The starting design was an antibody Fv, modelled against a patch of loops on a bacterial DUF523 domain-containing protein.

Target: MKILVSKCLLGENCRYCGDNCKNERVLALKARYTLVGVCPEQDGGLPTPRQPAERLGEKVIARDGRDVTREYEAGAQAALATALREGAAFAVLKAKSPSCGKGVIYDGSFTGAKVSGNGVTAQLLLDNGIPVYTEDEIENI

Starting design: VH: QVQLQESGAGLVKPSETLSLTCGVAGGSISDDNWSWIRQPPGKGLEWIGEINISRVTNYNPSLKSRVTISVDTSKSQFSLKLSSVTAADTAVYYCARAPGGDYLSLGFDYWGQGTLVTVSS VL: DIQMTQSPSILSASVGDRVTITCRASQSVEPFLAWYQQKPGKAPTLVIYDAKKLQSGVPSRFSGTESGTEFTLTISSLQPDDFATYYCQQYNVIPWTFGQGTKLEIK

Backbone model:
Amino acid sequence: MKILVSKCLLGENCRYCGDNCKNERVLALKARYTLVGVCPEQDGGLPTPRQPAERLGEKVIARDGRDVTREYEAGAQAALATALREGAAFAVLKAKSPSCGKGVIYDGSFTGAKVSGNGVTAQLLLDNGIPVYTEDEIENI
Amino acid sequence: QVQLQESGAGLVKPSETLSLTCGVAGGSISDDNWSWIRQPPGKGLEWIGEINISRVTNYNPSLKSRVTISVDTSKSQFSLKLSSVTAADTAVYYCARAPGGDYLSLGFDYWGQGTLVTVSS
Amino acid sequence: DIQMTQSPSILSASVGDRVTITCRASQSVEPFLAWYQQKPGKAPTLVIYDAKKLQSGVPSRFSGTESGTEFTLTISSLQPDDFATYYCQQYNVIPWTFGQGTKLEIK
């Protein structure tokens, strides 16, 4: 059984800062599932490293004010295409990310403020019937 | 090379508006974030605010109600207005650049020379 | 607001010494931290960006580290040109905030 996983949780240096969020509990899922890694931000054409971004309504805004919504949407479509092609049963995505967050994300002010909502990729997967968990929800898998 | 130069009155009376302009040479003012930072004599640095590449302004909450930052692309200048000044606003005022683009921000990589503004009754 | 706390406030040292200045953030800003050098009567100049990256033209005796909310600036062999005040600054969360400064002076 295959599942979709944010590459930074697998230890890949694909975060906006060029670092990772390697998570041993996520990696332990290899005993039960085949992990298919994705990085929607890179797959949507954004470089690594890159400016951090936050979701603001329907848009995604980089720290310098640039609108990066199209890149995030393209990456979300690429992740969905991978999930469908591989037959992914669900996804484990990086919490709070403007692409991958589920339930809680930053609110676009770059002040640390949070809002209820989903990242672009997380929302697209959910809209297509693919369940999404974050690394903070491993207990529900 | 980017060069920044502050200009404006060096003496401002209490309750009046402090007004400064930063001239930008050697780059495109539209491609980067532009900040004002101040330093009271003998003290540390305080970020006043910025204007970003989309013309959105962000201000330090401690000053927010008194600050206006704007840009004039045709003159390659950006400006600061600080209203209702008191002696506490006496400082050296710097303009500074934070690079825009796809890379991580570099912090403030170019600074003006600074200009002392004294608020005196 | 993220508080940036530097230590020590004043550091006396001799040419050739290895010196370390510490900056602690009240919450995570990693890696969005810069170090500036400021000489009397002059504007600050960027020394380190992204916590560990050396700005172009800055001597290799300068280096930065990060661990959680703690950041350091180290000068491996102090030179006469290095006596100045040093500031850390976070650029992760608005408002951008500076440490209070560390004056590095000749012993």

Residues are numbered sequentially along each chain, with binder residues marked VH or VL. All the structures, and every gain, loss or tie described here, were computed rather than measured.

VH gripped the target loop from Arg63 to Arg66. VH Asn33, Asn52 and Ile53 gathered around target Asp64, VH Ser54 hydrogen-bonded to the backbone of target Gly65, and CDR-H3 reached across to the loop containing target Gln51. VL Pro31 and Phe32 covered target Cys17 and Tyr16, while CDR-L3 lay against target Arg63, Phe110 and Thr111.

The first design changed VH isoleucine 53 to leucine, and predicted affinity fell below that of the start, which remained the running best. Isoleucine had rested against target Asp64 and Arg66, sharing a backbone hydrogen bond with Asp64. Leucine gave no reliable pose. Since the two side chains are isomers, shape probably mattered here.

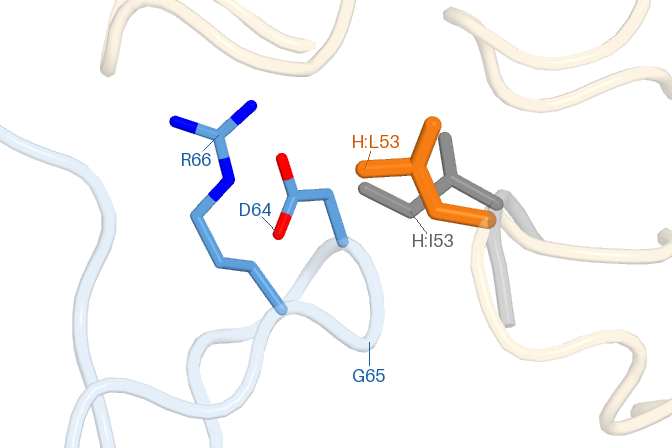
VH isoleucine 53 to leucine, with the old side chain gray, the new one orange, and target Asp64, Gly65 and Arg66 blue. These views use one predicted model apiece and draw its polar contacts as dashes; the text counts only contacts that most of the models share.

With VH glycine 101 mutated to glutamine, modelled binding appeared greatly diminished. The glycine backbone had hydrogen-bonded to target Gln51, Asp64 and Arg66, and the mutant could not be placed with confidence. So close a main-chain approach may have left no room for a side chain.

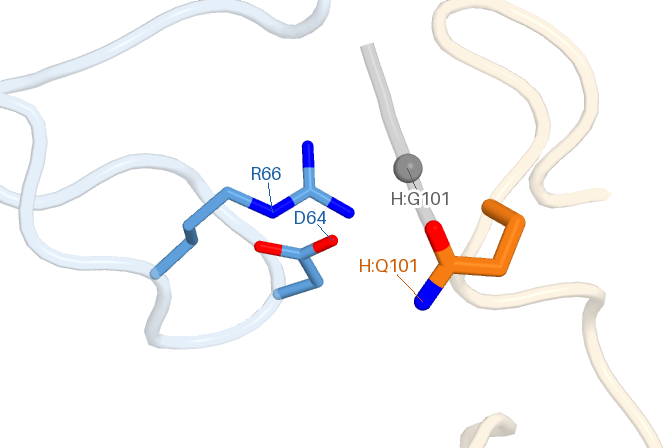
VH glycine 101 to glutamine, beside target Asp64 and Arg66.

Mutating VL valine 93 to leucine was predicted to make the binder more potent, and this design became the running best. Valine had touched target Thr111, whereas the longer leucine also reached Gly112. That added coverage apparently outweighed losses elsewhere: VH Asp102 gave up its contact with target Pro47 and its salt bridge to Arg66, and VH Leu104 left target Tyr16.

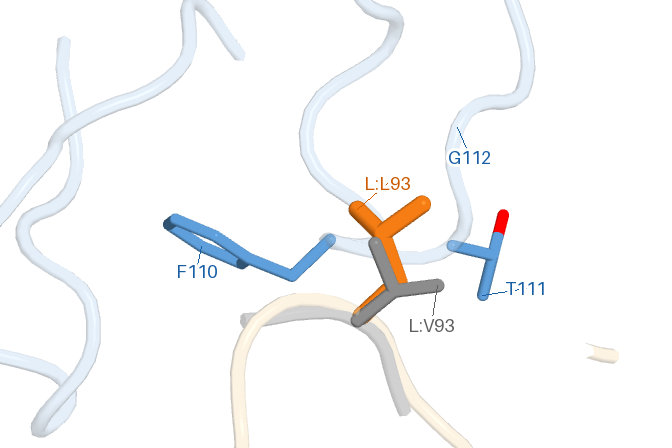
VL valine 93 to leucine, with target Phe110, Thr111 and Gly112.

For VH glycine 100 to valine with VH aspartate 102 to threonine, computed affinity stayed near the running best, and neither was kept. Valine pressed against target Asp64 and Arg66, where glycine had only grazed Gln51 and Asp64. Threonine, like aspartate, merely brushed target Gln51. VH Asn33 and Tyr103 gained hydrogen bonds, but VH Asn52 and Ile53 lost their hold on target Asp64, suggesting an even trade.

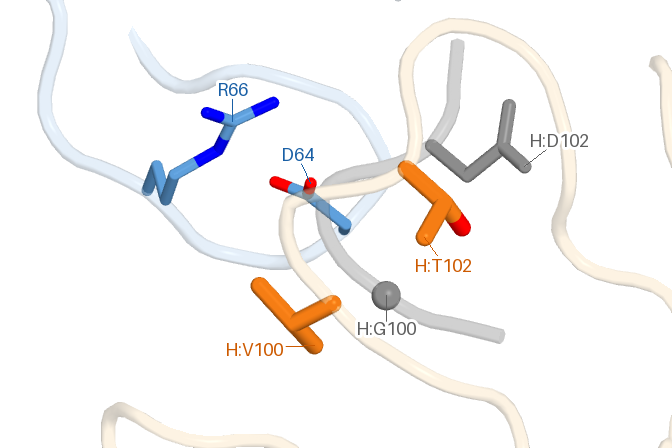
VH glycine 100 to valine and aspartate 102 to threonine, near target Asp64 and Arg66.

When VH serine 54 became leucine, predicted binding appeared much weaker. Serine had nestled against target Gly65 and hydrogen-bonded to its backbone, while the mutant had no trustworthy pose. Leucine is bulkier and has no hydroxyl, and either difference could have spoiled the fit.

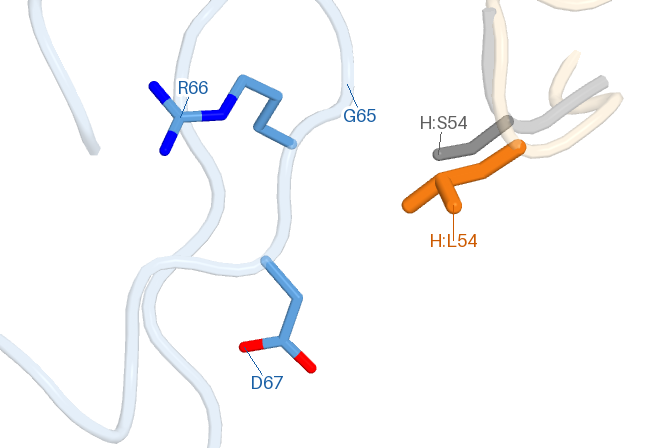
VH serine 54 to leucine, with target Gly65, Arg66 and Asp67.

Together, VH tyrosine 103 to aspartate and VL isoleucine 94 to phenylalanine were expected to strengthen binding, and both entered the running best. VH residue 103 shifted its contact from target Arg50 to Pro49. VL residue 94 let go of target Thr111 but kept its packing and backbone hydrogen bond with Phe110. Pairing two aromatic rings may have helped, as may an acid near an arginine-rich surface, but neither mutation was tested alone.

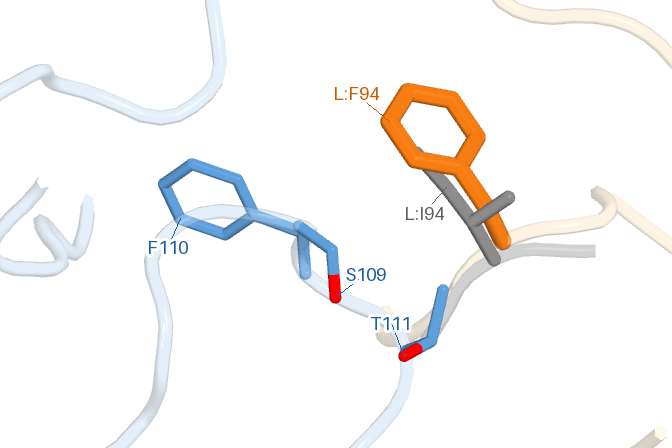
VL isoleucine 94 to phenylalanine, with target Ser109, Phe110 and Thr111.

The design with VH aspartate 102 to tyrosine and VL proline 31 to valine roughly retained the predicted affinity of the running best and did not replace it. VH residue 102 exchanged a glancing contact with target Gln51 for one with Arg66. Valine lost proline's contact with target Cys17, but neighbouring VL Glu30 gained packing and a hydrogen bond with target Tyr16, perhaps in compensation.

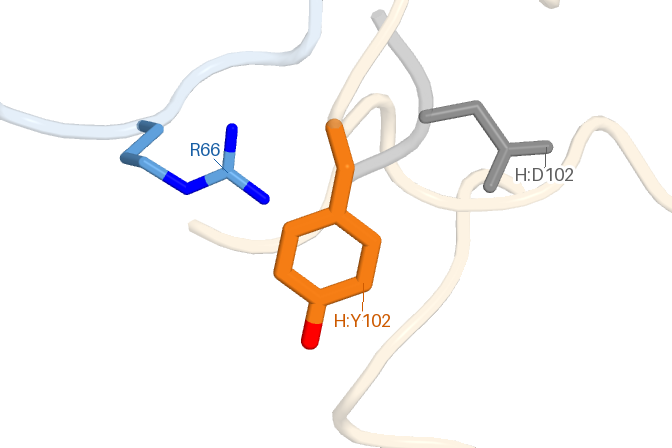
VH aspartate 102 to tyrosine, beside target Arg66.

In the presence of VH leucine 104 to serine and VL leucine 93 to tryptophan, modelled binding appeared essentially unaffected, so the running best stood. Serine gave up leucine's packing against target Cys17 and Pro49. Tryptophan kept the contacts with target Phe110, Thr111 and Gly112 and added Tyr106, while VH Asn52 and Ser54 gained hydrogen bonds to the target backbone. Gains and losses may have cancelled.

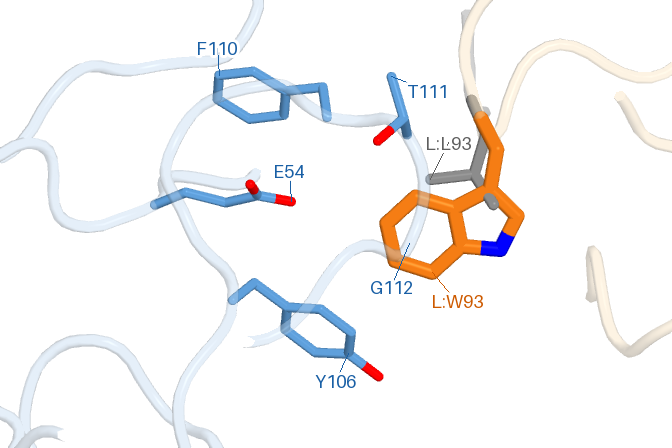
VL leucine 93 to tryptophan, among target Glu54, Tyr106, Phe110, Thr111 and Gly112.

Changing VH isoleucine 53 to arginine was predicted to leave the binder less potent than the running best. Isoleucine had spanned target Asp64, Gly65 and Arg66, but arginine held only the latter two, although VH Leu104 picked up target Arg50. The new positive charge found no salt bridge and probably fitted less well than a compact, branched side chain.

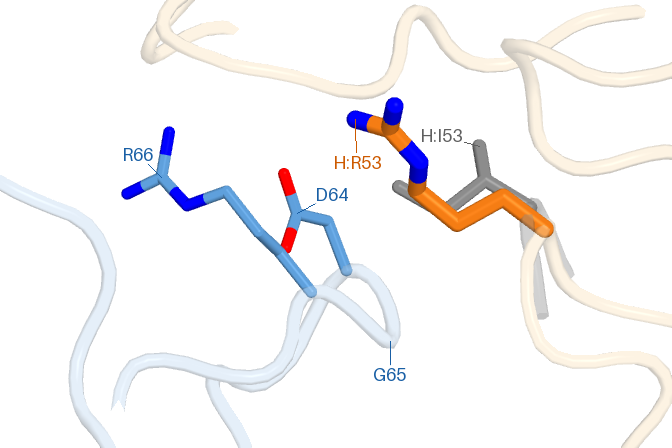
VH isoleucine 53 to arginine, with target Asp64, Gly65 and Arg66.

For VH asparagine 52 to leucine with VH serine 54 to glycine, computed affinity dropped far below the running best. The original residues had contacted target Asp64 and Gly65, respectively, and no dependable pose emerged without them. Losing the serine hydrogen bond was a plausible cause, though the two effects could not be separated.

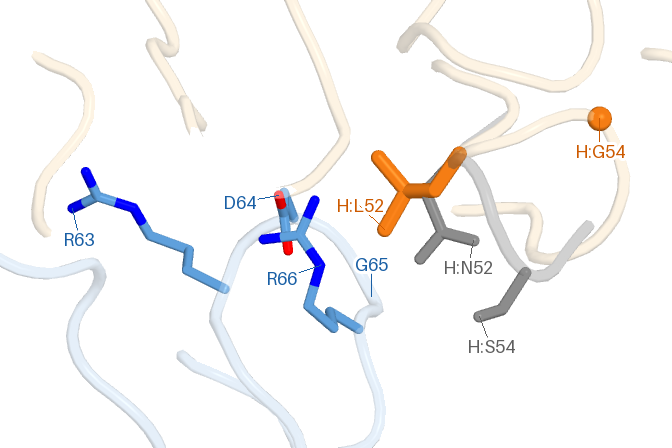
VH asparagine 52 to leucine and serine 54 to glycine, overlaid on the earlier design's pose with target Arg63 to Arg66.

With VH isoleucine 53 to glutamine and VH serine 54 to glutamine, predicted binding appeared sharply reduced. The original pair had lined target Asp64 to Arg66, and the mutant's placement was uncertain. Glutamine can form hydrogen bonds, but its length may have been a poor match for this close-fitting loop.

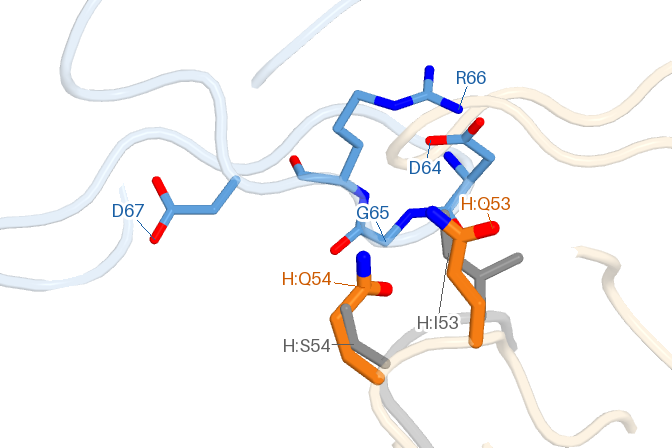
VH isoleucine 53 and serine 54, each to glutamine, overlaid on the earlier design's pose with target Asp64 to Asp67.

Combining VL asparagine 92 to tyrosine with VL phenylalanine 94 to alanine was expected to make the binder far less potent. VL residue 92 stayed peripheral, skimming target Tyr16 and Phe110 instead of Arg63 and Phe110. Alanine preserved the backbone hydrogen bond to target Phe110 but lost the packing against it. The missing ring seemed the likelier cause, although the tyrosine could have contributed.

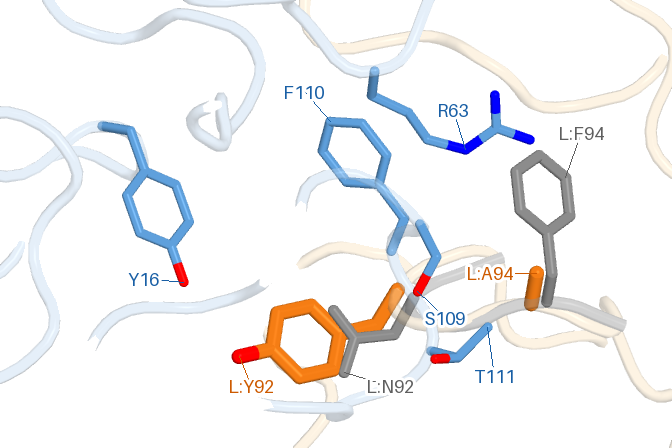
VL asparagine 92 to tyrosine and phenylalanine 94 to alanine, with target Tyr16, Arg63 and Ser109 to Thr111.

For VH leucine 104 to serine with VL phenylalanine 94 to tryptophan, modelled affinity was lower than in the running best. Serine lost target Cys17 and Pro49 and only grazed Gln51. Tryptophan kept both interactions with target Phe110 and added Ser109. The same serine had been tolerated alongside VL Trp93, so VL Trp94 either compensated less or carried its own cost, which the contacts did not resolve.

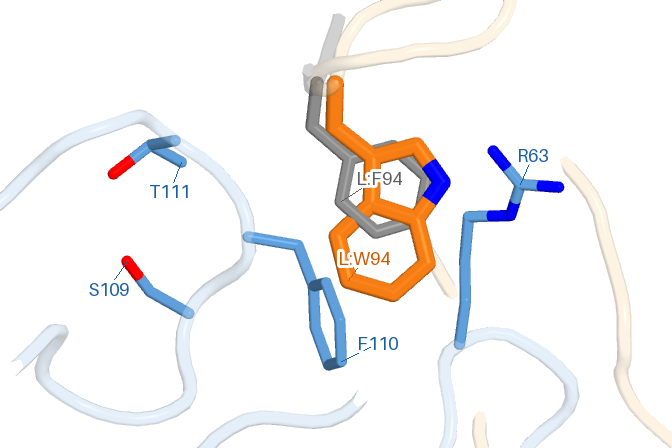
VL phenylalanine 94 to tryptophan, with target Arg63, Ser109, Phe110 and Thr111.

In the presence of VH glycine 100 to alanine and VL proline 31 to valine, computed binding appeared enhanced, and both joined the running best. Alanine settled against target Asp64, which glycine had scarcely reached, while valine loosened the contact with target Cys17. VH Asn33 gained a hydrogen bond to the backbone of target Asp64, VL Glu30 gained one to target Tyr16, and VH Asp102 met target Arg50. The valine had earlier been part of a neutral pair, which hinted at a benefit from alanine's methyl group without isolating it.

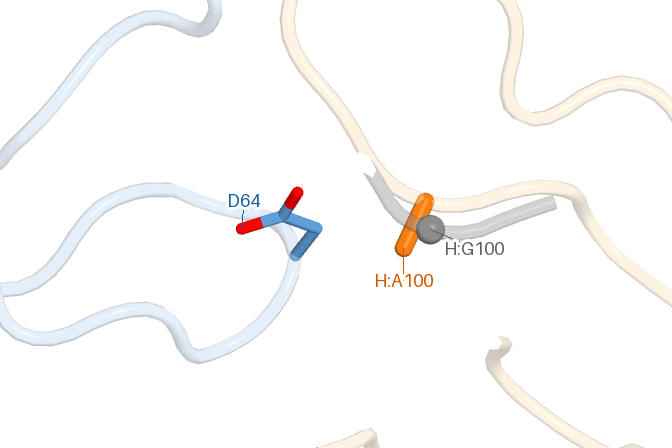
VH glycine 100 to alanine, beside target Asp64.

VH alanine 100 to glutamate with VH leucine 106 to threonine was predicted to render the binder much less potent than the running best. Glutamate formed a salt bridge with target Arg66, but remained against Asp64, bringing two negative charges together. Threonine lost leucine's contact with target Arg63. Despite some new packing elsewhere, VH Asn33 and Gly101 lost their hydrogen bonds to target Asp64, and VH Asp102 left target Arg50. Repulsion and lost contacts may both have contributed.

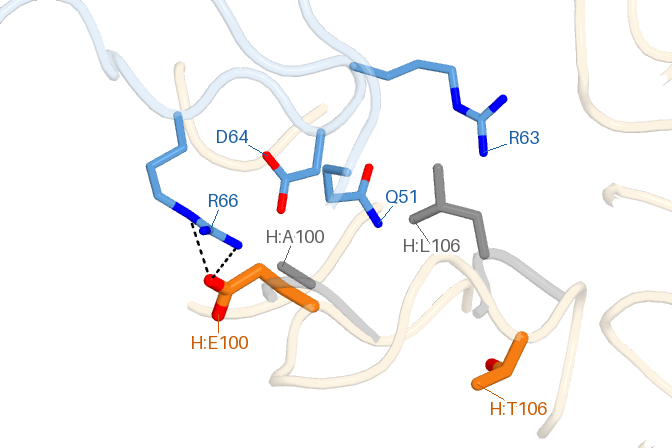
VH alanine 100 to glutamate and leucine 106 to threonine, with target Gln51, Arg63, Asp64 and Arg66.

The best design overall carried VH Ala100 and Asp103 with VL Val31, Leu93 and Phe94. It was predicted to bind far better than the start, and its interface was modelled with confidence.

Final design: VH: QVQLQESGAGLVKPSETLSLTCGVAGGSISDDNWSWIRQPPGKGLEWIGEINISRVTNYNPSLKSRVTISVDTSKSQFSLKLSSVTAADTAVYYCARAPAGDDLSLGFDYWGQGTLVTVSS VL: DIQMTQSPSILSASVGDRVTITCRASQSVEVFLAWYQQKPGKAPTLVIYDAKKLQSGVPSRFSGTESGTEFTLTISSLQPDDFATYYCQQYNLFPWTFGQGTKLEIK

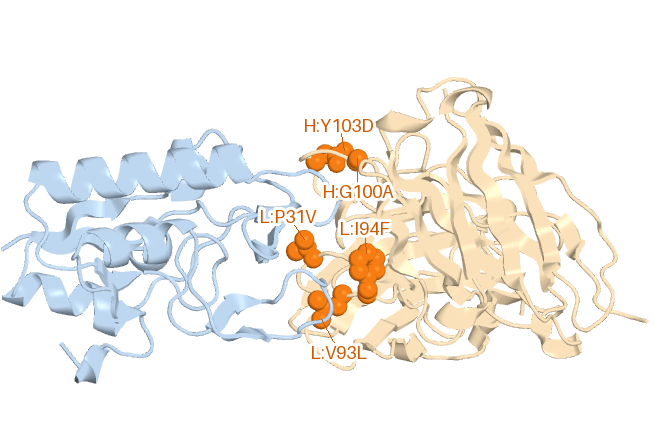
The final complex, with the target pale blue, the binder pale orange and the side chains that differ from the start as orange spheres.

The predictions favored a close fit around target Arg63 to Arg66, using a beta-branched isoleucine at VH 53, a small hydroxyl-bearing serine at VH 54 and glycine at VH 101. The best design also set a small nonpolar side chain at VH 100 against target Asp64, and surrounded target Arg63 with VH Leu106, VL Phe32 and VL Trp96. On target Phe110 to Gly112, the preference was for a hydrophobic residue larger than valine at VL 93 and phenylalanine at VL 94. Leucine at VH 104 covered target Pro49, while VH 102 appeared tolerant of change.

The predictions argued against replacing VH Ile53 or adding bulk at VH 54 or 101. With less certainty, because these mutations came in pairs, they also disfavored placing an acid beside target Asp64, changing VH Asn52 to leucine, and stripping away the packing at VL 94 or VH 106.